# Shaping a nanobody against a Deinococcus DUF2171 protein

The target is a DUF2171 domain-containing protein from Deinococcus.

Target sequence: MELDNDLVSGLPIICADDFIHGHAESVESEYLVTTPMEDGQRHFIPLNVVDHVDDGVYLNITSDELQQLL

Starting nanobody, numbered sequentially along the chain: QVQLQESGGGLVQAGGSLRLSCAASGSISEIVAVDWDRQAPGKQRELVATIFSSGRIEYADSVKGRFTISRDNAKNTVYLQMNSLKPEDTAVYYCNAFIVLGDGDPGNYWGQGTQVTVSS

Folding the sequences together gives this model.
Amino acid sequence: MELDNDLVSGLPIICADDFIHGHAESVESEYLVTTPMEDGQRHFIPLNVVDHVDDGVYLNITSDELQQLL
Amino acid sequence: QVQLQESGGGLVQAGGSLRLSCAASGSISEIVAVDWDRQAPGKQRELVATIFSSGRIEYADSVKGRFTISRDNAKNTVYLQMNSLKPEDTAVYYCNAFIVLGDGDPGNYWGQGTQVTVSS
Repeated sequence: MELDNDLVSGLPIICADDFIHGHAESVESEYLVTTPMEDGQRHFIPLNVVDHVDDGVYLNITSDELQQLL
Repeated sequence: QVQLQESGGGLVQAGGSLRLSCAASGSISEIVAVDWDRQAPGKQRELVATIFSSGRIEYADSVKGRFTISRDNAKNTVYLQMNSLKPEDTAVYYCNAFIVLGDGDPGNYWGQGTQVTVSS
């Protein structure tokens, strides 16, 4: 699966437990980059946890697992 | 251990210019993104500009055309050139960065801030 900025930009980031972790802005280096979150900071999600992209960017980890990574 | 240090702040008349620097020191493999934020007294912190490792740049609408973000990868330093300064640009300016260390460990790092005061 090839990820580029146009494919992911603006899509919700959807964890394996269906929680939404903000929205994708871009792919930079080996990271999916979010738009600024409620704390004013972008989050950097390793691409190796991205499962697929459809109507959102689907992760293969739960929201709790993602928070442990971040 | 990585440290970020802002510099270049100060007092300047409206219409003037300042150049802020954010220097990263330590064992660094990659600086993936650098943000400049600002916070004025009694206001929420505001994202001003971002530069990514790809060279992609984003600006807040309030500073477009006046501020320019750039980087010097050899020095691990990011700059914010601020032109046509206005009193409403008065704030503490912070850099923060997502950095991959030399051992591959990624993390977020913050500077301590530098004061910019624009008098009318």

Nothing here is measured: every structure and every effect on binding is a computed prediction.

## Step 1: V32Y+F52K+R56K

Q: Is V32Y+F52K+R56K likely to harm binding?

A: Yes, it is likely very harmful. In the starting binder, V32 of CDR1 rests against the target's S29, Y31 and F44. In CDR2, F52 lies against target E28 and R42, while R56 forms salt bridges with target E25 and E28 and a hydrogen bond with S26. The variant has no reliable placement, and no single replacement can be blamed. The start remains the working design.

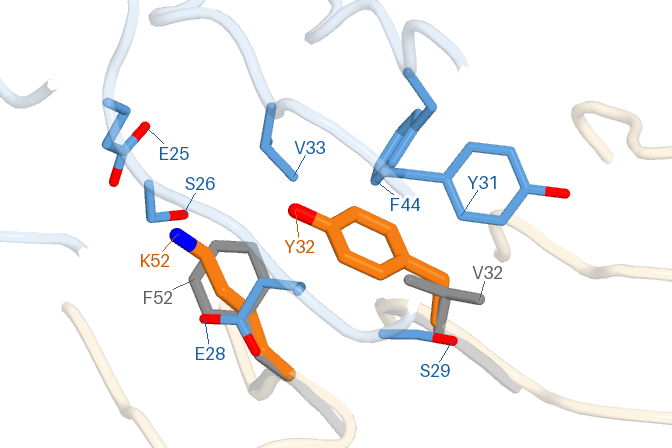
V32Y and F52K, laid onto the earlier pose near target E28, Y31 and F44, with old side chains gray, new ones orange and target residues blue. In every panel, a dashed line is a polar contact in that particular model; some don't hold up in repeat predictions, and the text doesn't count them.

## Step 2: R56K

Q: Can R56K alone be expected to out-bind the working design?

A: No, it is predicted to tie. Lysine gives up arginine's salt bridges and its bond to target S26, and hydrogen-bonds to the backbone of target E25 instead. Among other shifts, binder S53 gains a hydrogen bond to target E28, while binder V32 leaves target S29. These trades, with the positive charge preserved, may even out. R56 stays.

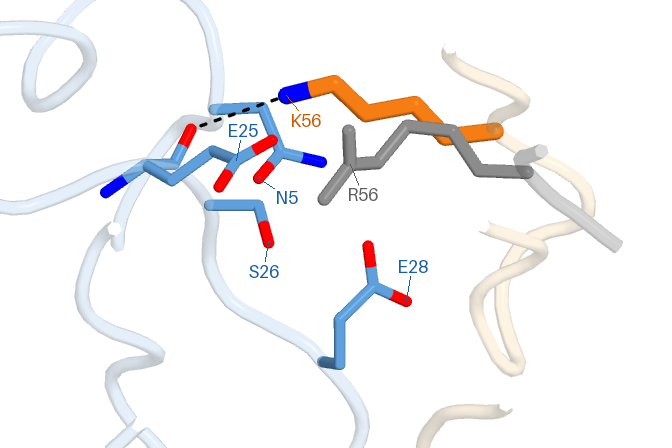
R56K beside target E25, S26 and E28.

## Step 3: F52P

Q: Will F52P let the binder engage the target more strongly in the prediction?

A: No, far less strongly. The binder's F52 offers a broad ring to the side chains of target E28 and R42, and with proline no dependable pose emerges. Proline probably cannot cover that surface, and its constrained backbone may also distort CDR2. F52 is retained.

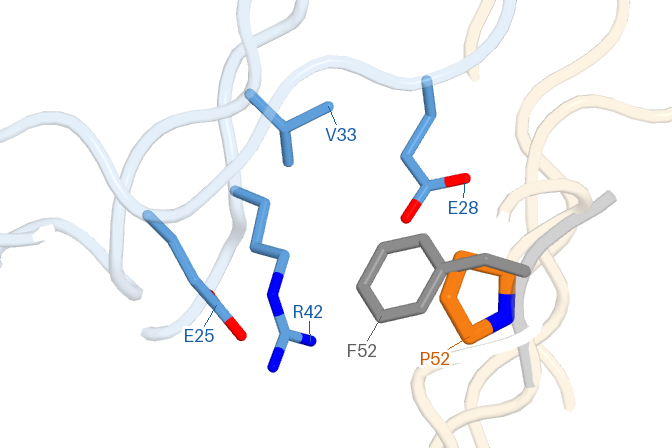
F52P, laid onto the earlier pose near target E28, V33 and R42.

## Step 4: T50V

Q: Is T50V likely to harm binding?

A: No, it is likely neutral. T50, in the binder's CDR2, leans on target R42 and hydrogen-bonds to it. Valine has a similar shape but no hydroxyl, and only grazes R42. The binder's framework residue W110 also loses contact with target Q41. Neither interaction seems essential here, but with nothing gained, T50 stays.

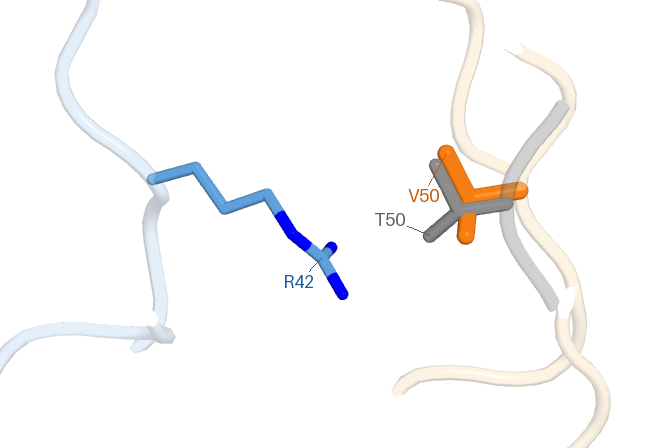
T50V next to target R42.

## Step 5: P106A

Q: Can the P106A variant be expected to out-bind the working design?

A: No, the prediction is a tie. Position 106 lies in the binder's CDR3, where proline and alanine alike only brush target Y31. So marginal a contact apparently leaves little to win or lose in this design, which keeps its proline.

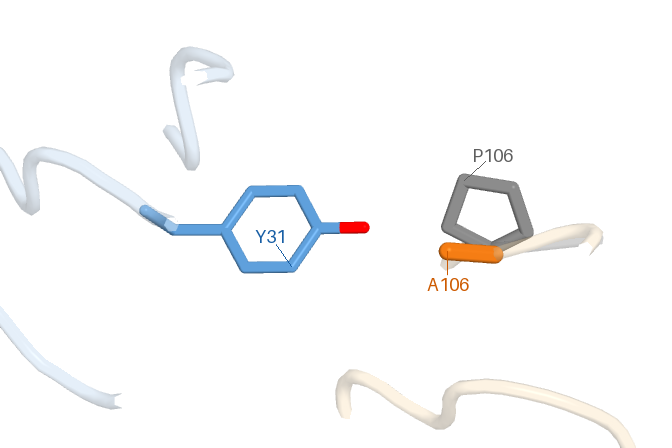
P106A near target Y31.

## Step 6: A33S+F98W+N108Y

Q: Will A33S+F98W+N108Y let the binder engage the target more strongly in the prediction?

A: Yes, more strongly. In CDR1, S33 meets target F44 as alanine did. In CDR3, W98 keeps phenylalanine's contacts with target Y31 and F44, using a larger ring. Binder N108 hardly reached F44, whereas Y108 settles against target Q41 and F44 and hydrogen-bonds to the backbone of R42.

Fuller coverage of this aromatic patch plausibly helps, though the credit cannot be divided among the replacements. All three enter the working design.

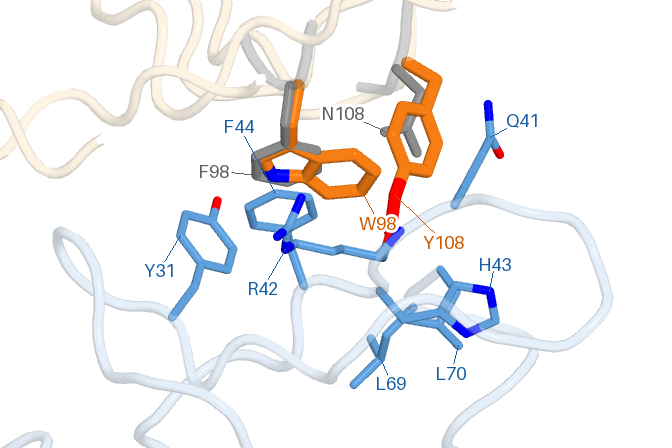
F98W and N108Y among target Y31, Q41, R42 and F44.

## Step 7: S33D+T50S+F52L

Q: Is S33D+T50S+F52L likely to harm binding?

A: Yes, a large loss is likely. In the working design, binder S33 touches target F44, T50 bonds to target R42, and F52 spans target E28, V33 and R42. The variant, which cannot be placed with confidence, adds a charge at the first position and shrinks the other two side chains. Any of these could contribute, and none is kept.

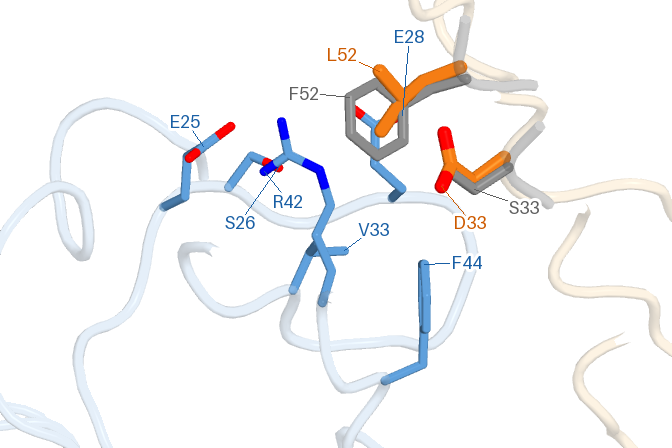
F52L and S33D near target E28, V33, R42 and F44.

## Step 8: V32L+F52L+S53G

Q: Can V32L+F52L+S53G be expected to out-bind the working design?

A: No, it is predicted to fall far short. Binder V32 fits against target S29, Y31 and F44, F52 covers target E28, V33 and R42, and S53 only skims target S29. The variant finds no convincing pose. Leucine may be too long at 32 or a poor substitute for the ring at 52, and glycine may loosen CDR2. The working design stands.

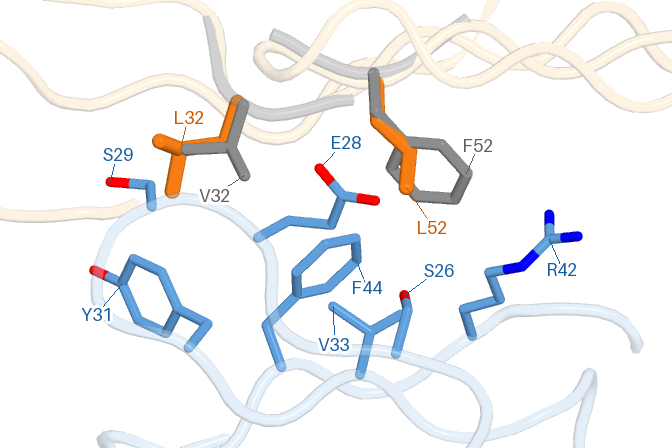
V32L and F52L, laid onto the earlier pose near target E28, S29, Y31 and F44.

## Step 9: F52I+S54K+P106Q

Q: Will F52I+S54K+P106Q let the binder engage the target more strongly in the prediction?

A: No, much less strongly. The binder loses the F52 ring and the S54 hydroxyl that bonds to target E28, while P106 had little contact to lose. Lysine might seem a natural partner for E28, yet this combination yields no trustworthy pose and is dropped. Losing the ring is a recurring suspect, although this step does not isolate it.

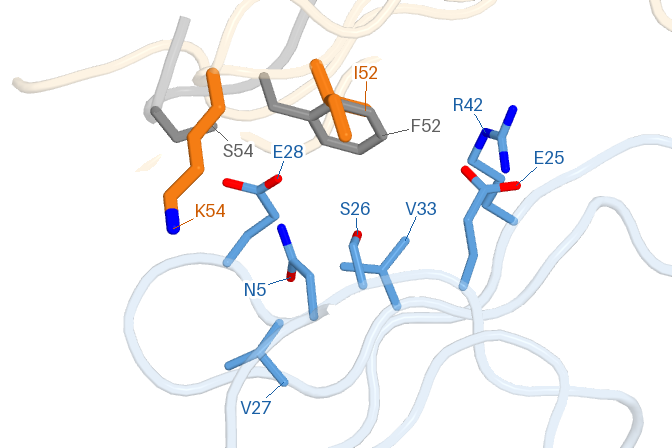
F52I and S54K near target E25, E28, V33 and R42.

## Step 10: R56S

Q: Is R56S likely to harm binding?

A: Yes, it is likely very harmful. Binder R56 lies along target E25, pairs with the charges of E25 and E28, and bonds to S26. Serine keeps only a faint contact with E28. The backbone of binder S54 gains a hydrogen bond to E28, but Y108 loses its bond to the backbone of target R42.

Since lysine was tolerated in step 2, this acidic strand seems to want a long, positive side chain. R56 stays.

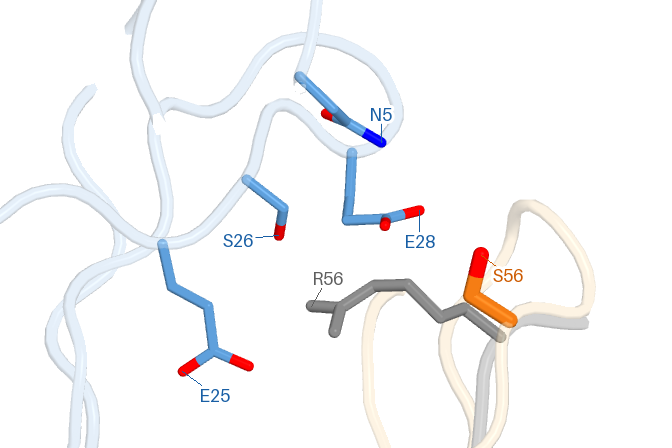
R56S beside target E25, S26 and E28.

## Step 11: V100M

Q: Can the V100M variant be expected to out-bind the working design?

A: No, it falls far short in the prediction. Valine and methionine at this CDR3 position of the binder both rest on target Y31, so the contacts do not explain the loss. Perhaps the compact, branched valine supports the loop better than a long, flexible chain. V100 is retained.

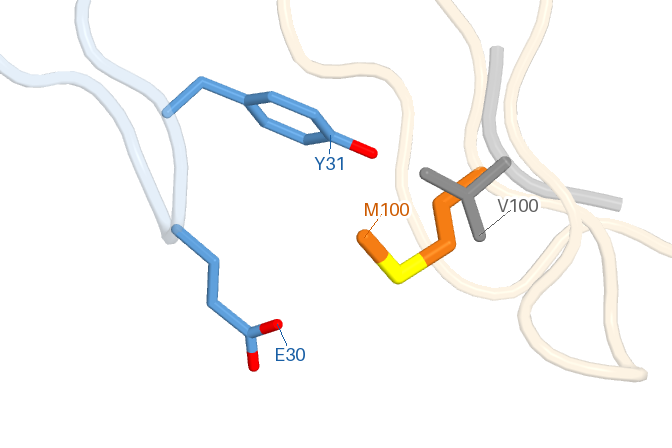
V100M beside target E30 and Y31.

## Step 12: S33D

Q: Will S33D alone let the binder engage the target more strongly in the prediction?

A: No, far less strongly. Binder S33 sits against target F44, and aspartate there leaves no reliable pose. Burying a carboxylate against a nonpolar ring is probably costly, because it sheds water without gaining a partner. This replacement would suffice to explain step 7, though that does not clear T50S or F52L. S33 stays.

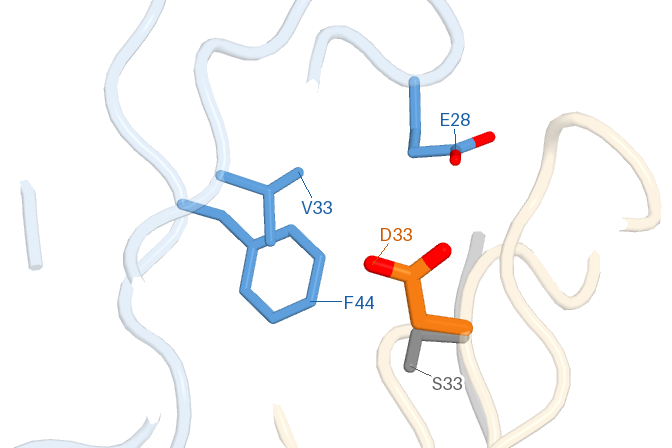
S33D, laid onto the earlier pose near target E28, V33 and F44.

## Step 13: P106A

Q: Is P106A likely to harm binding in the present working design?

A: No, it is likely beneficial. Like proline, the binder's A106 only brushes target Y31, but binder V32 now also reaches target E28. The same replacement was neutral in step 5, before A33S+F98W+N108Y. Removing proline's constraint may help the altered loops settle, though the contacts at 106 offer no explanation. P106A joins the working design.

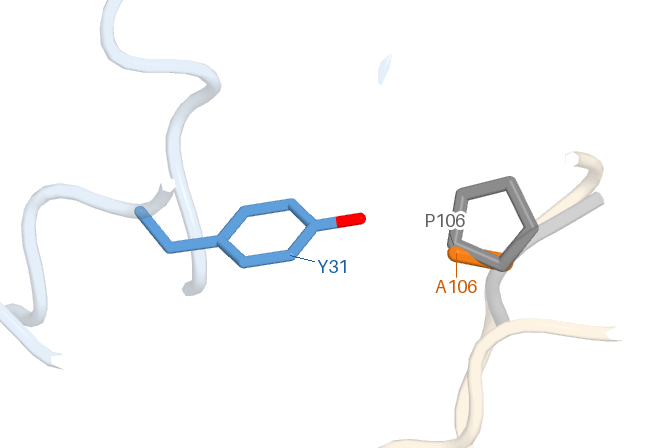
P106A near target Y31.

## Step 14: S33R

Q: Can the S33R variant be expected to out-bind the working design?

A: No, it is predicted to fall well short. Exchanging the binder's small serine against target F44 for a long, positive arginine leaves no credible pose. Alanine and serine both fit here while aspartate and arginine do not, which suggests a tight space suited to small, uncharged residues. S33 is kept.

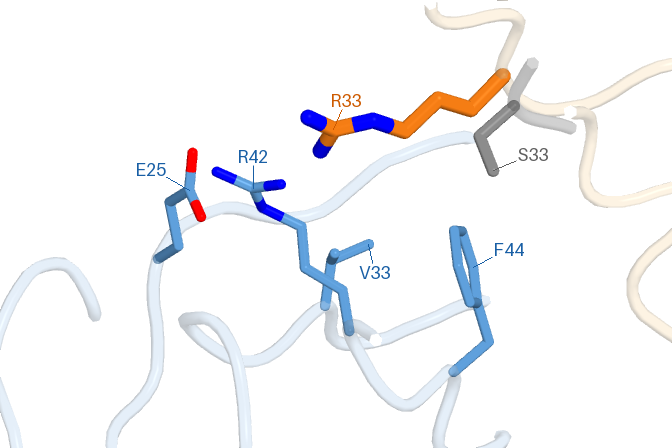
S33R near target V33, R42 and F44.

## Step 15: D35G

Q: Will D35G let the binder engage the target more strongly in the prediction?

A: Yes, more strongly. D35, in the binder's CDR1, forms a salt bridge with target R42, whereas glycine makes no lasting target contact. Meanwhile, the binder's framework residue L47 comes to rest on target P36. The salt bridge may not have repaid the cost of stripping water from its charges, or removing the side chain may allow a closer fit. D35G is carried forward.

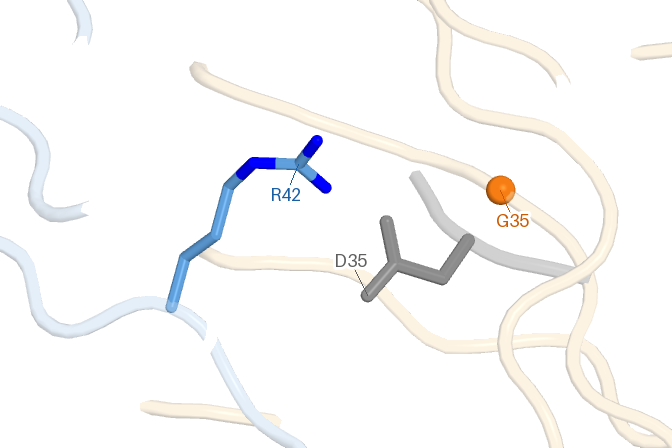
D35G near target R42.

## Step 16: E30I

Q: Is E30I likely to harm binding?

A: Yes, it is likely harmful. E30, in the binder's CDR1, hydrogen-bonds to target S29, which isoleucine cannot do with its side chain and scarcely reaches. Binder S53 picks up a hydrogen bond to S29, apparently without making up the loss. This spot seems to prefer a polar partner, and E30 stays.

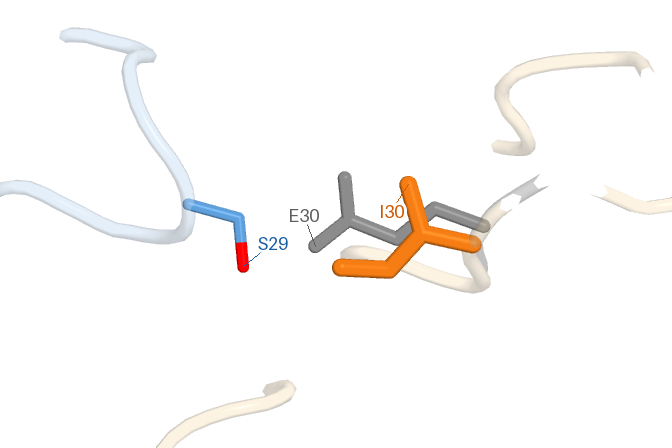
E30I next to target S29.

## Step 17: E30D+V32P+F52G

Q: Can E30D+V32P+F52G be expected to out-bind the working design?

A: No, the prediction puts it far behind. The variant shortens the binder side chain that bonds to target S29 and puts proline where V32 meets target E28, S29, Y31 and F44. It also removes the F52 ring from target E28, R42 and F44. No dependable pose results, and the individual effects cannot be separated. The working design is unchanged.

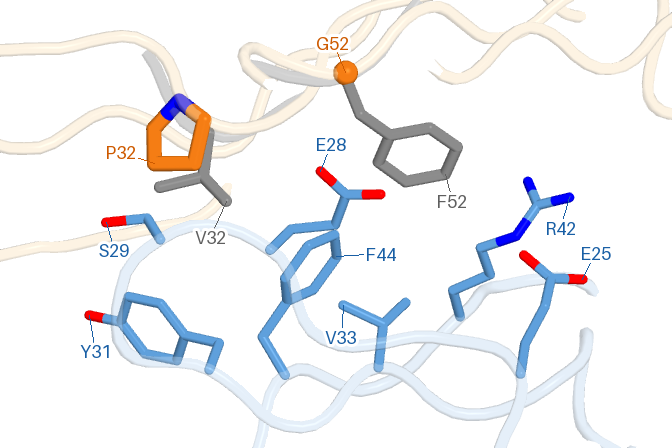
V32P and F52G, laid onto the earlier pose near target E28, Y31, R42 and F44.

## What the target wants

The best design carries A33S+D35G+F98W+P106A+N108Y. It is predicted to bind far better than the start, with a confidently modelled interface.

Final sequence: QVQLQESGGGLVQAGGSLRLSCAASGSISEIVSVGWDRQAPGKQRELVATIFSSGRIEYADSVKGRFTISRDNAKNTVYLQMNSLKPEDTAVYYCNAWIVLGDGDAGYYWGQGTQVTVSS

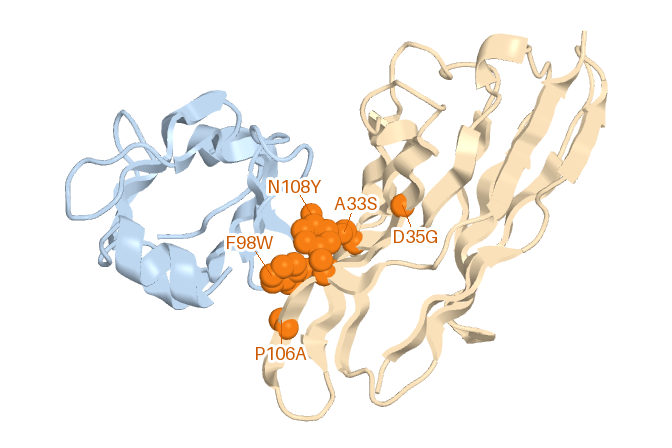
The whole final complex, with the target pale blue, the binder pale orange and side chains that differ from the start as orange spheres.

Around the target's Y31 and F44, the predictions favor close, largely nonpolar coverage: valine at binder positions 32 and 100, a small, uncharged residue at 33, and the aromatic W98 and Y108. The evidence for V32, W98 and Y108 comes only from combined replacements.

Along the target's acidic strand, they favor a long, positive side chain at binder position 56, facing E25 and E28. Beside it, binder F52 covers target E28, R42 and F44. Every variant lacking that ring fares far worse, although only proline is tested alone. Binder S54 and E30 add hydrogen bonds to target E28 and S29, respectively.

Not every polar contact appears to earn its place. Glycine is favored over the salt-bridging aspartate at binder position 35, and the hydroxyl at 50 seems dispensable. Alanine at 106 helps only in the later design.

The predictions argue against charge or bulk at binder position 33, losing the ring at 52, a short, neutral residue at 56, methionine at 100 and isoleucine at 30.